Designing a minibinder against 3-oxoacyl-ACP reductase

The target is 3-oxoacyl-ACP reductase from Rhodococcus sp. WMMA185.

Target sequence: MLTRKLAKQLATDRITVNMIAPGPFPTEMQSFIMNDVQIRKNALERIPLSRFGTEEDAVGAAVYLSSRAGACLTGAVIPLDGGITGTR

Starting binder sequence: DNPSNSPPLILVKAEEPGKPQKLLIIRIFASGRLSILPLKVERRGDERVIVPLTEEEKAKVERLKKKGAKPDKTPEEIFNLTLEIARELL

This is the structural model for those sequences.
Amino acid sequence: MLTRKLAKQLATDRITVNMIAPGPFPTEMQSFIMNDVQIRKNALERIPLSRFGTEEDAVGAAVYLSSRAGACLTGAVIPLDGGITGTR
Amino acid sequence: DNPSNSPPLILVKAEEPGKPQKLLIIRIFASGRLSILPLKVERRGDERVIVPLTEEEKAKVERLKKKGAKPDKTPEEIFNLTLEIARELL
Repeated sequence: MLTRKLAKQLATDRITVNMIAPGPFPTEMQSFIMNDVQIRKNALERIPLSRFGTEEDAVGAAVYLSSRAGACLTGAVIPLDGGITGTR
Repeated sequence: DNPSNSPPLILVKAEEPGKPQKLLIIRIFASGRLSILPLKVERRGDERVIVPLTEEEKAKVERLKKKGAKPDKTPEEIFNLTLEIARELL
């Protein structure tokens, strides 16, 4: 529980700590996987939103957590995986 | 499994009234390495603007990046280093 322990210890310093837990992202190391039709199809079938994450998704989550909307959040783990964990 | 999940992103945030918001994005890799990305953000109306780090802040970041780059850290070492980074930079 790294995130929760950090959040607890840093709260008295007015510091919040949250985690973004991404799902599959296309990377350079994964380009081979993304070019294989069967492997890509199998990966996408596991994702309820039927798409991989992007840099823009991660930026958006970070903006949310750093904005006024996220001000009372600390110790949270936010899955950013297109619904993989949240729909099971 | 393929594709594998990206490393988790830990967002550490400090706020003080009248000062830029300080953010720290830490990634923790399977090797035990940490990467750090410190940012200062200033709100201008409906916009958020990244402002530069001072030379003192840059020096702290460089030293802490070197500590983060060492592999083969235990979970306890990762916890303690992350705490040190947050307290030094935020």

Every structure and every effect on binding reported here comes from computation, not from experiment.

1. The starting design serves as the template, meaning the best binder so far. Its Asn2, in a loop, has no lasting contact with the target, while its Phe79, on the second helix, rests against target Leu2, Lys5 and Leu6. Is p.Asn2Lys/p.Phe79Leu better, worse or a tie? A predicted tie, so the template stays. Lys2 only grazes target Ile33, and Leu79 meets the same residues as the phenylalanine. Leucine probably supplies enough nonpolar surface to stand in for the ring.

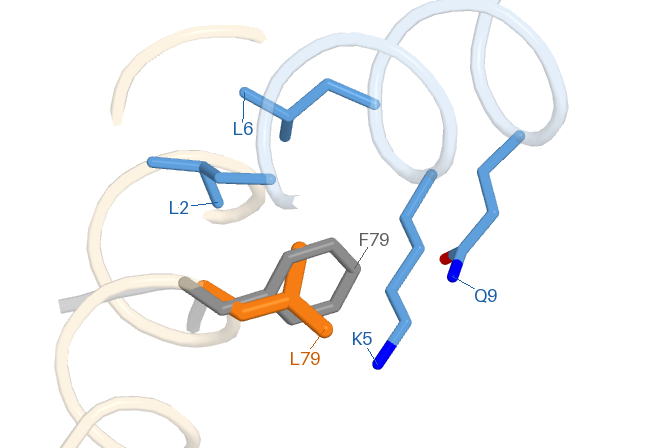
The p.Phe79Leu replacement, with the old side chain in gray, the new one in orange, and target Leu2, Lys5, Leu6 and Gln9 in blue. In every panel, a dashed line is a polar contact in that particular model; some don't hold up in repeat predictions, and the text doesn't count them.

2. Binder Leu11, on the first strand, shares a backbone hydrogen bond with target Asn18 and lies against target Leu65. Binder Leu24, on the second strand, has no steady partner. Would discarding p.Leu11Phe/p.Leu24Val mean missing a better binder? No, predicted binding is about the same, and neither replacement is kept. Phe11 retains the leucine's contacts and adds target Ala62, while Val24 stays uninvolved. Binder Glu15 gains a backbone bond to target Arg14, but binder Leu23 leaves target Ser66, so gains and losses may cancel.

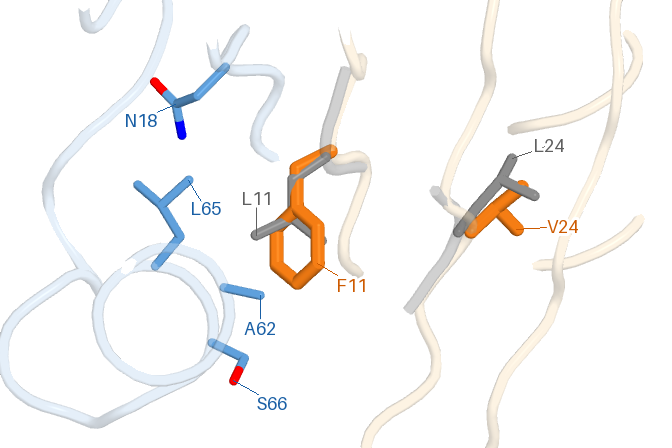
The p.Leu11Phe/p.Leu24Val replacements, with target Asn18, Ala62, Leu65 and Ser66.

3. Which way does affinity move with p.Phe79Leu alone, which replaces the binder's ring against target Leu2, Lys5 and Leu6? In the prediction it stays put, as does the template. Leu79 again covers the same patch of target helix, with minor rearrangements elsewhere. With no accompanying replacement, this round strengthens the inference that the site accepts a sizeable hydrophobic side chain whether or not it is aromatic.

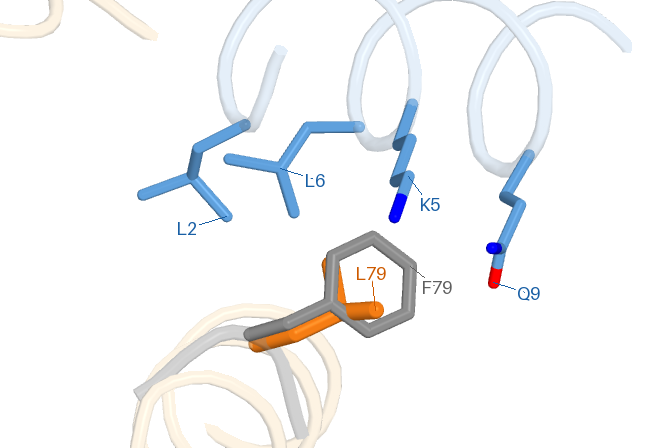
The p.Phe79Leu replacement beside target Leu2, Lys5, Leu6 and Gln9.

4. In the binder's opening loop, Pro3 leans on target Pro24, and Asn5 makes no stable contact. Does p.Pro3Ser/p.Asn5Ser bind more tightly than the template? No, modelled binding is essentially unchanged, and the variant is set aside. Ser3 gives up the proline's contact, and Ser5 merely brushes target Phe25 and Pro26. The meeting of the two proline rings seems to contribute little.

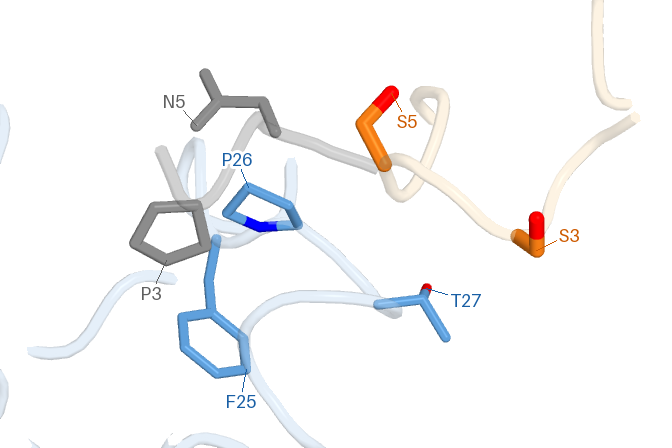
The p.Pro3Ser/p.Asn5Ser replacements near target Phe25, Pro26 and Thr27, with the old binder laid onto the new pose.

5. Binder Arg48, on the fourth strand, hydrogen-bonds to target Ser66, whereas binder Asn2 has no regular partner. Is binding diminished in p.Asn2Asp/p.Arg48Lys? No, it is predicted to hold about level, and the template stands. Asp2 finds no partner either, and the shorter Lys48 only just reaches target Ser66, against which binder Gln21 stops packing. In this pose, the arginine's hydrogen bond appears dispensable.

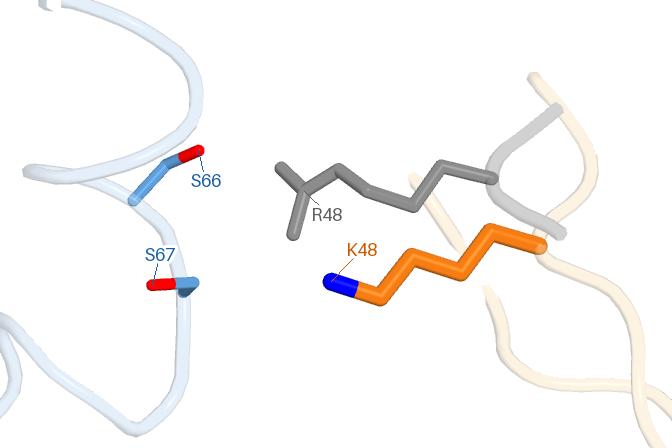
The p.Arg48Lys replacement beside target Ser66 and Ser67.

6. Binder Pro3 touches target Pro24, and binder Phe79 covers target Leu2, Lys5 and Leu6. Should p.Pro3Ser/p.Phe79Leu be tagged better, worse or a tie? The computed result is a tie, and nothing is carried forward. Ser3 lets go of target Pro24, but binder Asn5 takes up that contact, and Leu79 keeps the ring's partners. The opening loop may be flexible enough to trade one light contact for another.

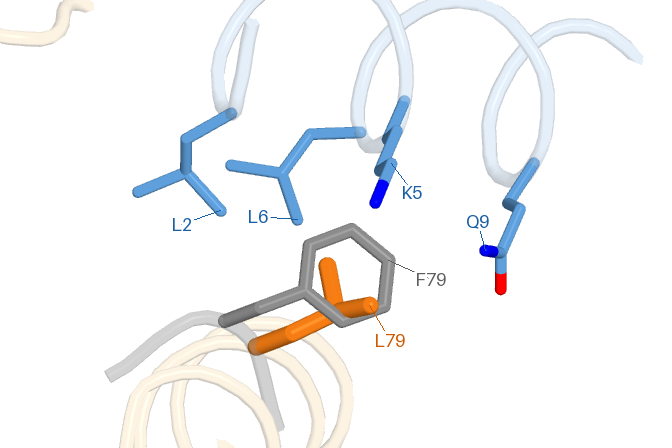
The p.Phe79Leu replacement, shown with target Leu2, Lys5, Leu6 and Gln9.

7. Binder Ala14, in the loop after the first strand, skims target Arg14 and Ile15. Binder Arg87, on the second helix, forms a salt bridge with target Asp13. Would dropping p.Ala14Lys/p.Arg87Tyr mean losing a better binder? Yes, it is predicted to bind better and becomes the template. Lys14 settles against target Ile15, while Tyr87 lies on target Leu10 and hydrogen-bonds to target Asp13. Binder Lys13 also gains a hydrogen bond to target Thr16. Extra nonpolar contact from the lysine's carbon chain and the tyrosine's ring may explain the gain, but neither replacement can be credited separately.

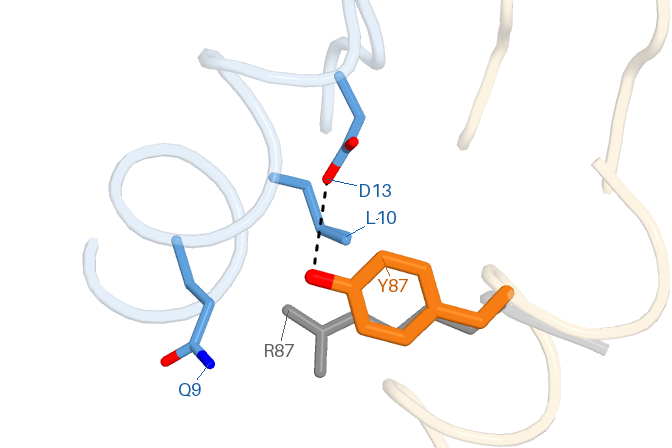
The p.Arg87Tyr replacement beside target Gln9, Leu10 and Asp13.

8. Binder Leu11 pairs its backbone with target Asn18 and touches target Leu65 and Ser66. Binder Leu83, on the second helix, fits against target Leu6, Gln9 and Leu10. In which direction does p.Leu11Glu/p.Leu83His move affinity? Steeply downward in the prediction, so the template is retained. No reliable bound arrangement emerges, which leaves the new contacts unknown. A charged glutamate and a polar histidine are plausibly costly to bury against largely nonpolar surfaces, though either could account for most of the loss.

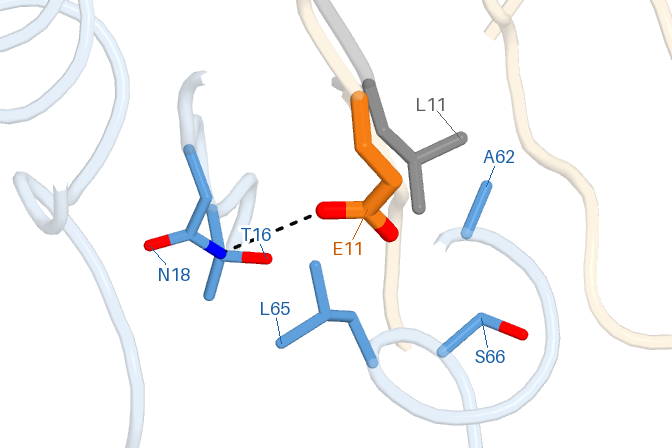
The p.Leu11Glu replacement, with target Thr16, Asn18, Ala62, Leu65 and Ser66.

9. Binder Phe79 still spans target Leu2, Lys5 and Leu6. Does p.Phe79Val hold the target more tightly than the template does? No, predicted binding is weaker, and phenylalanine stays. Val79 reaches only target Leu2, and binder Lys13 loses a hydrogen bond to target Thr16 while gaining one to the backbone of target Leu65. Since leucine is tolerated here, the likely problem is reach: valine is hydrophobic but too short to cover the patch.

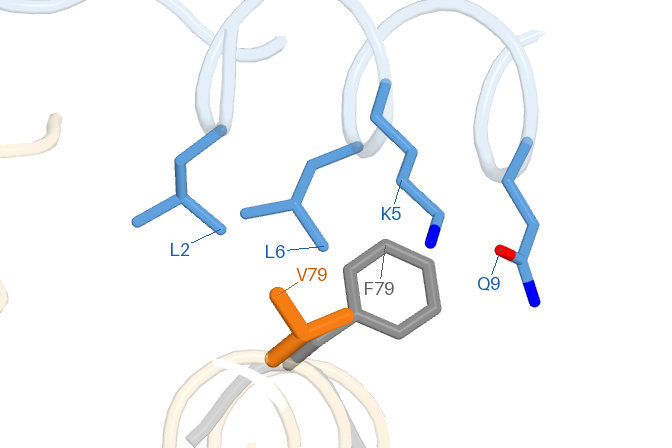
The p.Phe79Val replacement beside target Leu2, Lys5, Leu6 and Gln9.

10. Binder Thr74 sits in a loop without a steady target contact, and binder Tyr87 touches target Leu10 and hydrogen-bonds to target Asp13. Is binding diminished in p.Thr74Ser/p.Tyr87Arg? No, it is predicted to be enhanced, and this variant becomes the template, with Lys14 retained. Ser74 remains uninvolved, while Arg87 restores the salt bridge to target Asp13 and still touches target Leu10. The pose also shifts: binder Pro8 takes over from binder Leu9 as the backbone partner of target Ile20, and binder Pro7 meets target Met19 and Pro22. The strand's register, meaning which residues face each other, has slipped by one. That may underlie the gain, but Arg87 alone does not explain the slip, since the starting design has it too.

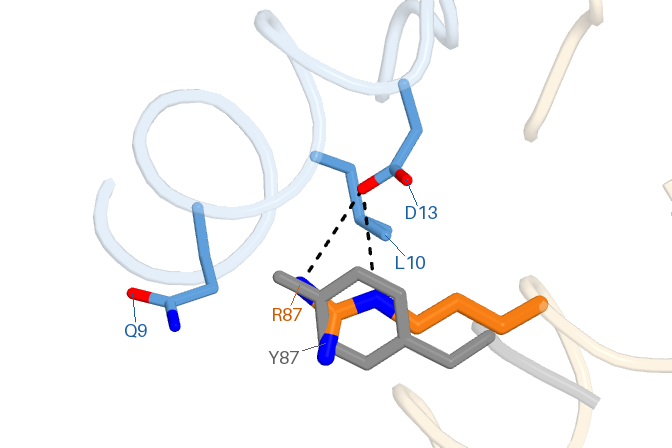
The p.Tyr87Arg replacement beside target Gln9, Leu10 and Asp13.

11. Binder Pro8, on the first strand, now rests on target Ile20 and shares a backbone hydrogen bond with it. Is p.Pro8Arg better, worse or a tie? Better, by prediction, and it becomes the template. Arg8 keeps the backbone bond and adds a salt bridge to target Glu55. Nearby, binder Asn5 gains a hydrogen bond to the backbone of target Phe25, while binder Pro7 leaves target Pro22. This lone replacement earns the credit, probably through the new charge pair and perhaps because arginine suits a strand better than proline does.

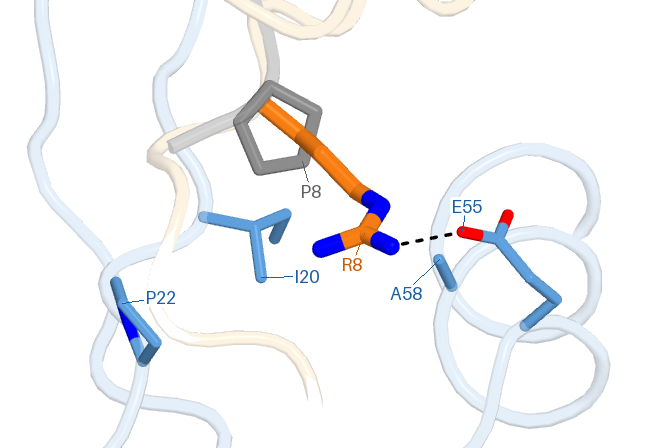
The p.Pro8Arg replacement, with target Ile20, Pro22, Glu55 and Ala58.

12. Binder Leu23, on the second strand, presses against target Ala62 and Ser66. Would passing over p.Leu23Val mean missing a better binder? No, it is expected to bind about equally, and leucine stays. The shorter Val23 makes only glancing contact with the same residues. Close packing here appears to matter little, perhaps because neighbouring binder residues also hold this target helix.

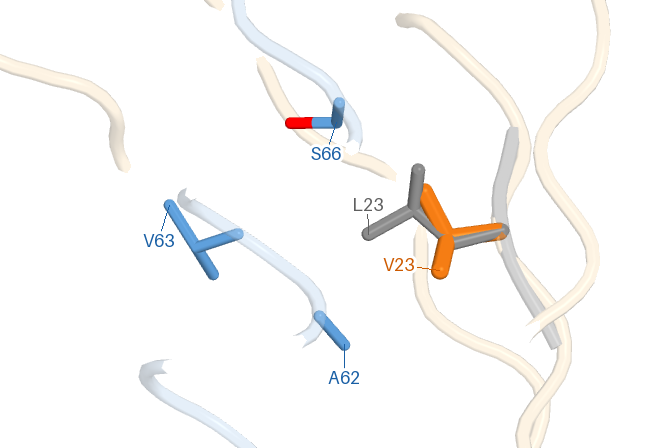
The p.Leu23Val replacement beside target Ala62, Val63 and Ser66.

13. Binder Lys13, on the first strand, lies along target Arg14 and Ile15, and binder Phe79 covers target Leu2, Lys5, Leu6 and Gln9. Where does affinity go with p.Lys13Met/p.Phe79Thr? Far downward in the model, so neither is adopted. Met13 pairs its backbone with target Thr16 and touches target Leu65 and Ser66, while Thr79 reaches only target Leu2 and Lys5. The strand returns to its earlier register, with binder Leu9 replacing Arg8 opposite target Ile20. Methionine may favor the site by target Leu65, and threonine, like valine, may be too short, but their effects cannot be separated.

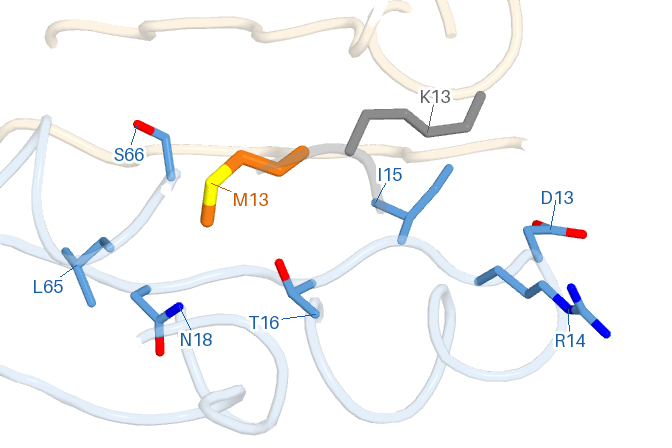
The p.Lys13Met replacement, with target Asp13, Arg14, Ile15, Thr16, Asn18, Leu65 and Ser66.

14. Neither Glu47, on the binder's fourth strand, nor Leu64, on its first helix, stays in contact with the target. Does p.Glu47Asp/p.Leu64Met bind more tightly than the template? No, computed binding is essentially unchanged, and the template remains. Asp47 and Met64 form no lasting contacts either. Both preserve the general chemistry of positions outside the interface, which probably explains the lack of effect.

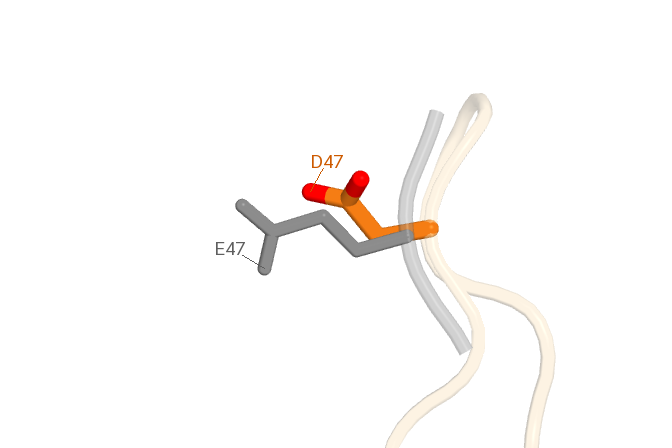
The p.Glu47Asp replacement, with no target residue close enough to be drawn.

15. Binder Arg8 bonds to the backbone of target Ile20 and pairs with the charge of target Glu55. Binder Ala86, on the second helix, touches target Leu10. Is binding diminished in p.Arg8Pro/p.Ala86Leu? Yes, it is predicted to be greatly diminished, and the variant is discarded. Pro8 loses both interactions and rests on target Met19 as the strand reverts to its earlier register, while Leu86 still touches target Leu10. Losing the salt bridge probably hurts. Yet Pro8 is compatible with the shifted register in round 10, so the bulk of Leu86 may also contribute.

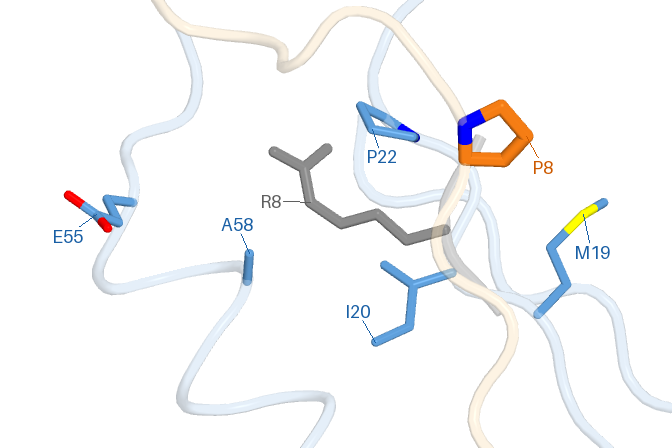
The p.Arg8Pro replacement, with target Met19, Ile20, Pro22, Glu55 and Ala58.

16. Binder Glu56 and Glu88, on the first and second helices respectively, have no steady partners on the target. Does p.Glu56Lys/p.Glu88Asp count as better, worse or a tie? A tie in predicted binding, which leaves the template in place. Lys56 and Asp88 are equally uninvolved. Even a charge reversal seems to matter little when the side chain has no target residue to engage.

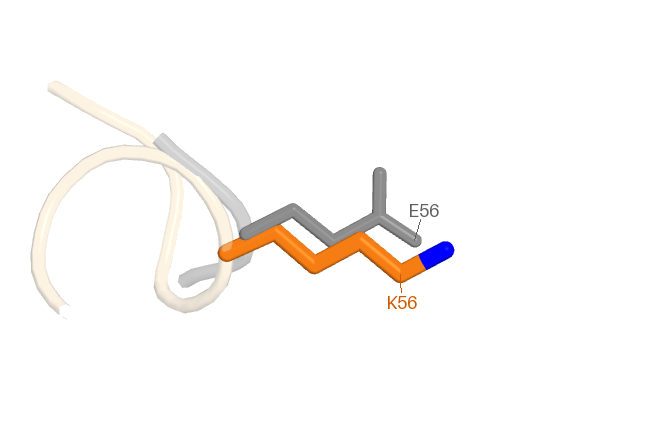
The p.Glu56Lys replacement, with no target residue near enough to show.

17. Binder Ile25, on the second strand, sits against target Val59 and Ala62, and binder Phe79 against target Leu2, Lys5, Leu6 and Gln9. Would leaving out p.Ile25Leu/p.Phe79Tyr sacrifice a better binder? No, modelled binding is about the same, so it is left out. Leu25 keeps its predecessor's contacts and adds target Ala58, while Tyr79 keeps all but target Gln9. Both probably preserve enough size and nonpolar surface to fill the same roles.

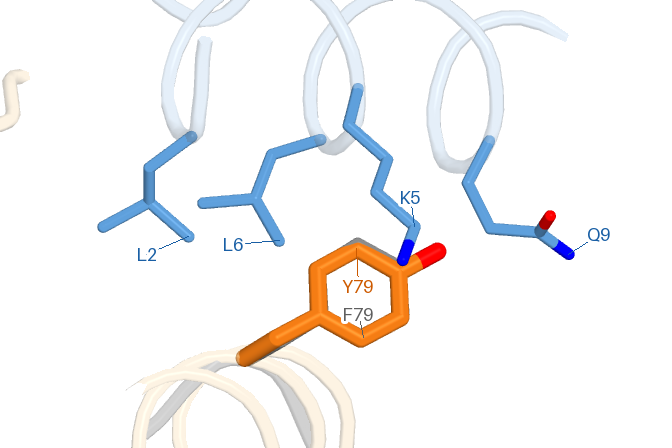
The p.Phe79Tyr replacement beside target Leu2, Lys5, Leu6 and Gln9.

18. Binder Leu39, on the third strand, lightly brushes target Val59. Binder Arg48 now lies across target Val63 and Ser67 and hydrogen-bonds to both the backbone and side chain of target Ser66. Which way does affinity move with p.Leu39Phe/p.Arg48Gln? Sharply downward in the prediction, and the template is kept. Phe39 has no stable contact, and Gln48 retains the packing but loses the hydrogen bonds. The first strand again falls back to its earlier register. Glutamine may lack the reach to anchor this pose, although Phe39 could share the blame. The tolerance of lysine in round 5 belongs to the earlier pose, where Arg48 does less.

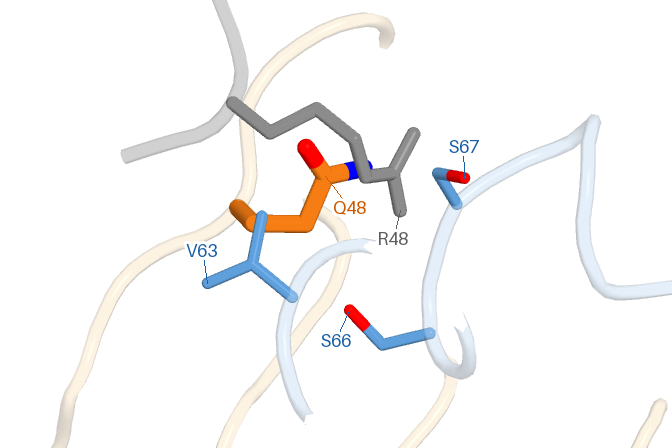
The p.Arg48Gln replacement beside target Val63, Ser66 and Ser67.

The best design overall comes from round 11 and differs from the start by p.Pro8Arg/p.Ala14Lys/p.Thr74Ser. It is predicted to bind far better than the starting design, and its interface is modelled with confidence.

Final binder sequence: DNPSNSPRLILVKKEEPGKPQKLLIIRIFASGRLSILPLKVERRGDERVIVPLTEEEKAKVERLKKKGAKPDKSPEEIFNLTLEIARELL

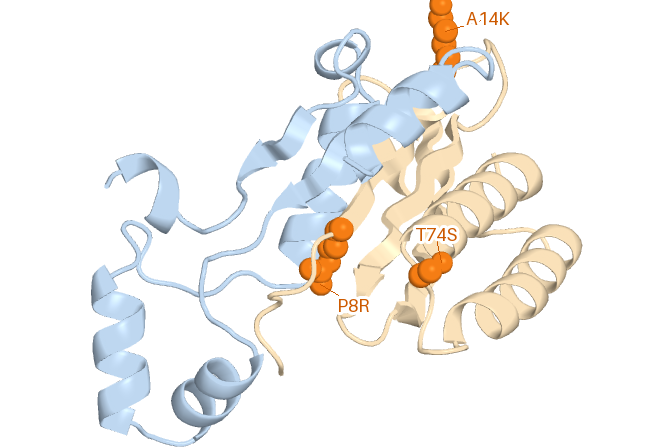
The whole final complex, with the target in pale blue, the binder in pale orange and the side chains that differ from the start as orange spheres.

The predictions favor a binder strand that pairs with the target's backbone in a particular register: binder positions 8, 10, 12 and 14 opposite target Ile20, Asn18, Thr16 and Arg14, respectively. Nonpolar side chains fill binder positions 9 to 12, with Ile10 and Val12 both meeting target Leu65. Around this strand, the favored design places arginines at polar sites. Binder Arg8 and Arg27 pair with target Glu55, binder Arg87 pairs with target Asp13, and binder Arg48 hydrogen-bonds to target Ser66. Of these, only Arg8 has its benefit isolated by a single replacement.

Against the target's helices, the predictions favor hydrophobic cover. Binder position 79 needs enough reach to span target Leu2, Lys5 and Leu6, which phenylalanine, leucine and tyrosine provide and valine does not. Binder Leu83 and the small Ala86 cover target Leu10, while binder positions 23 and 25 tolerate modest aliphatic changes near target Ala62. The paired replacements argue, less directly, against charged or polar residues at binder positions 11 and 83, methionine at 13, extra bulk at 39 or 86, and glutamine at 48. Above all, the predictions favor preserving the strand's register, since every variant that slips back to the earlier one shows a large loss in computed binding.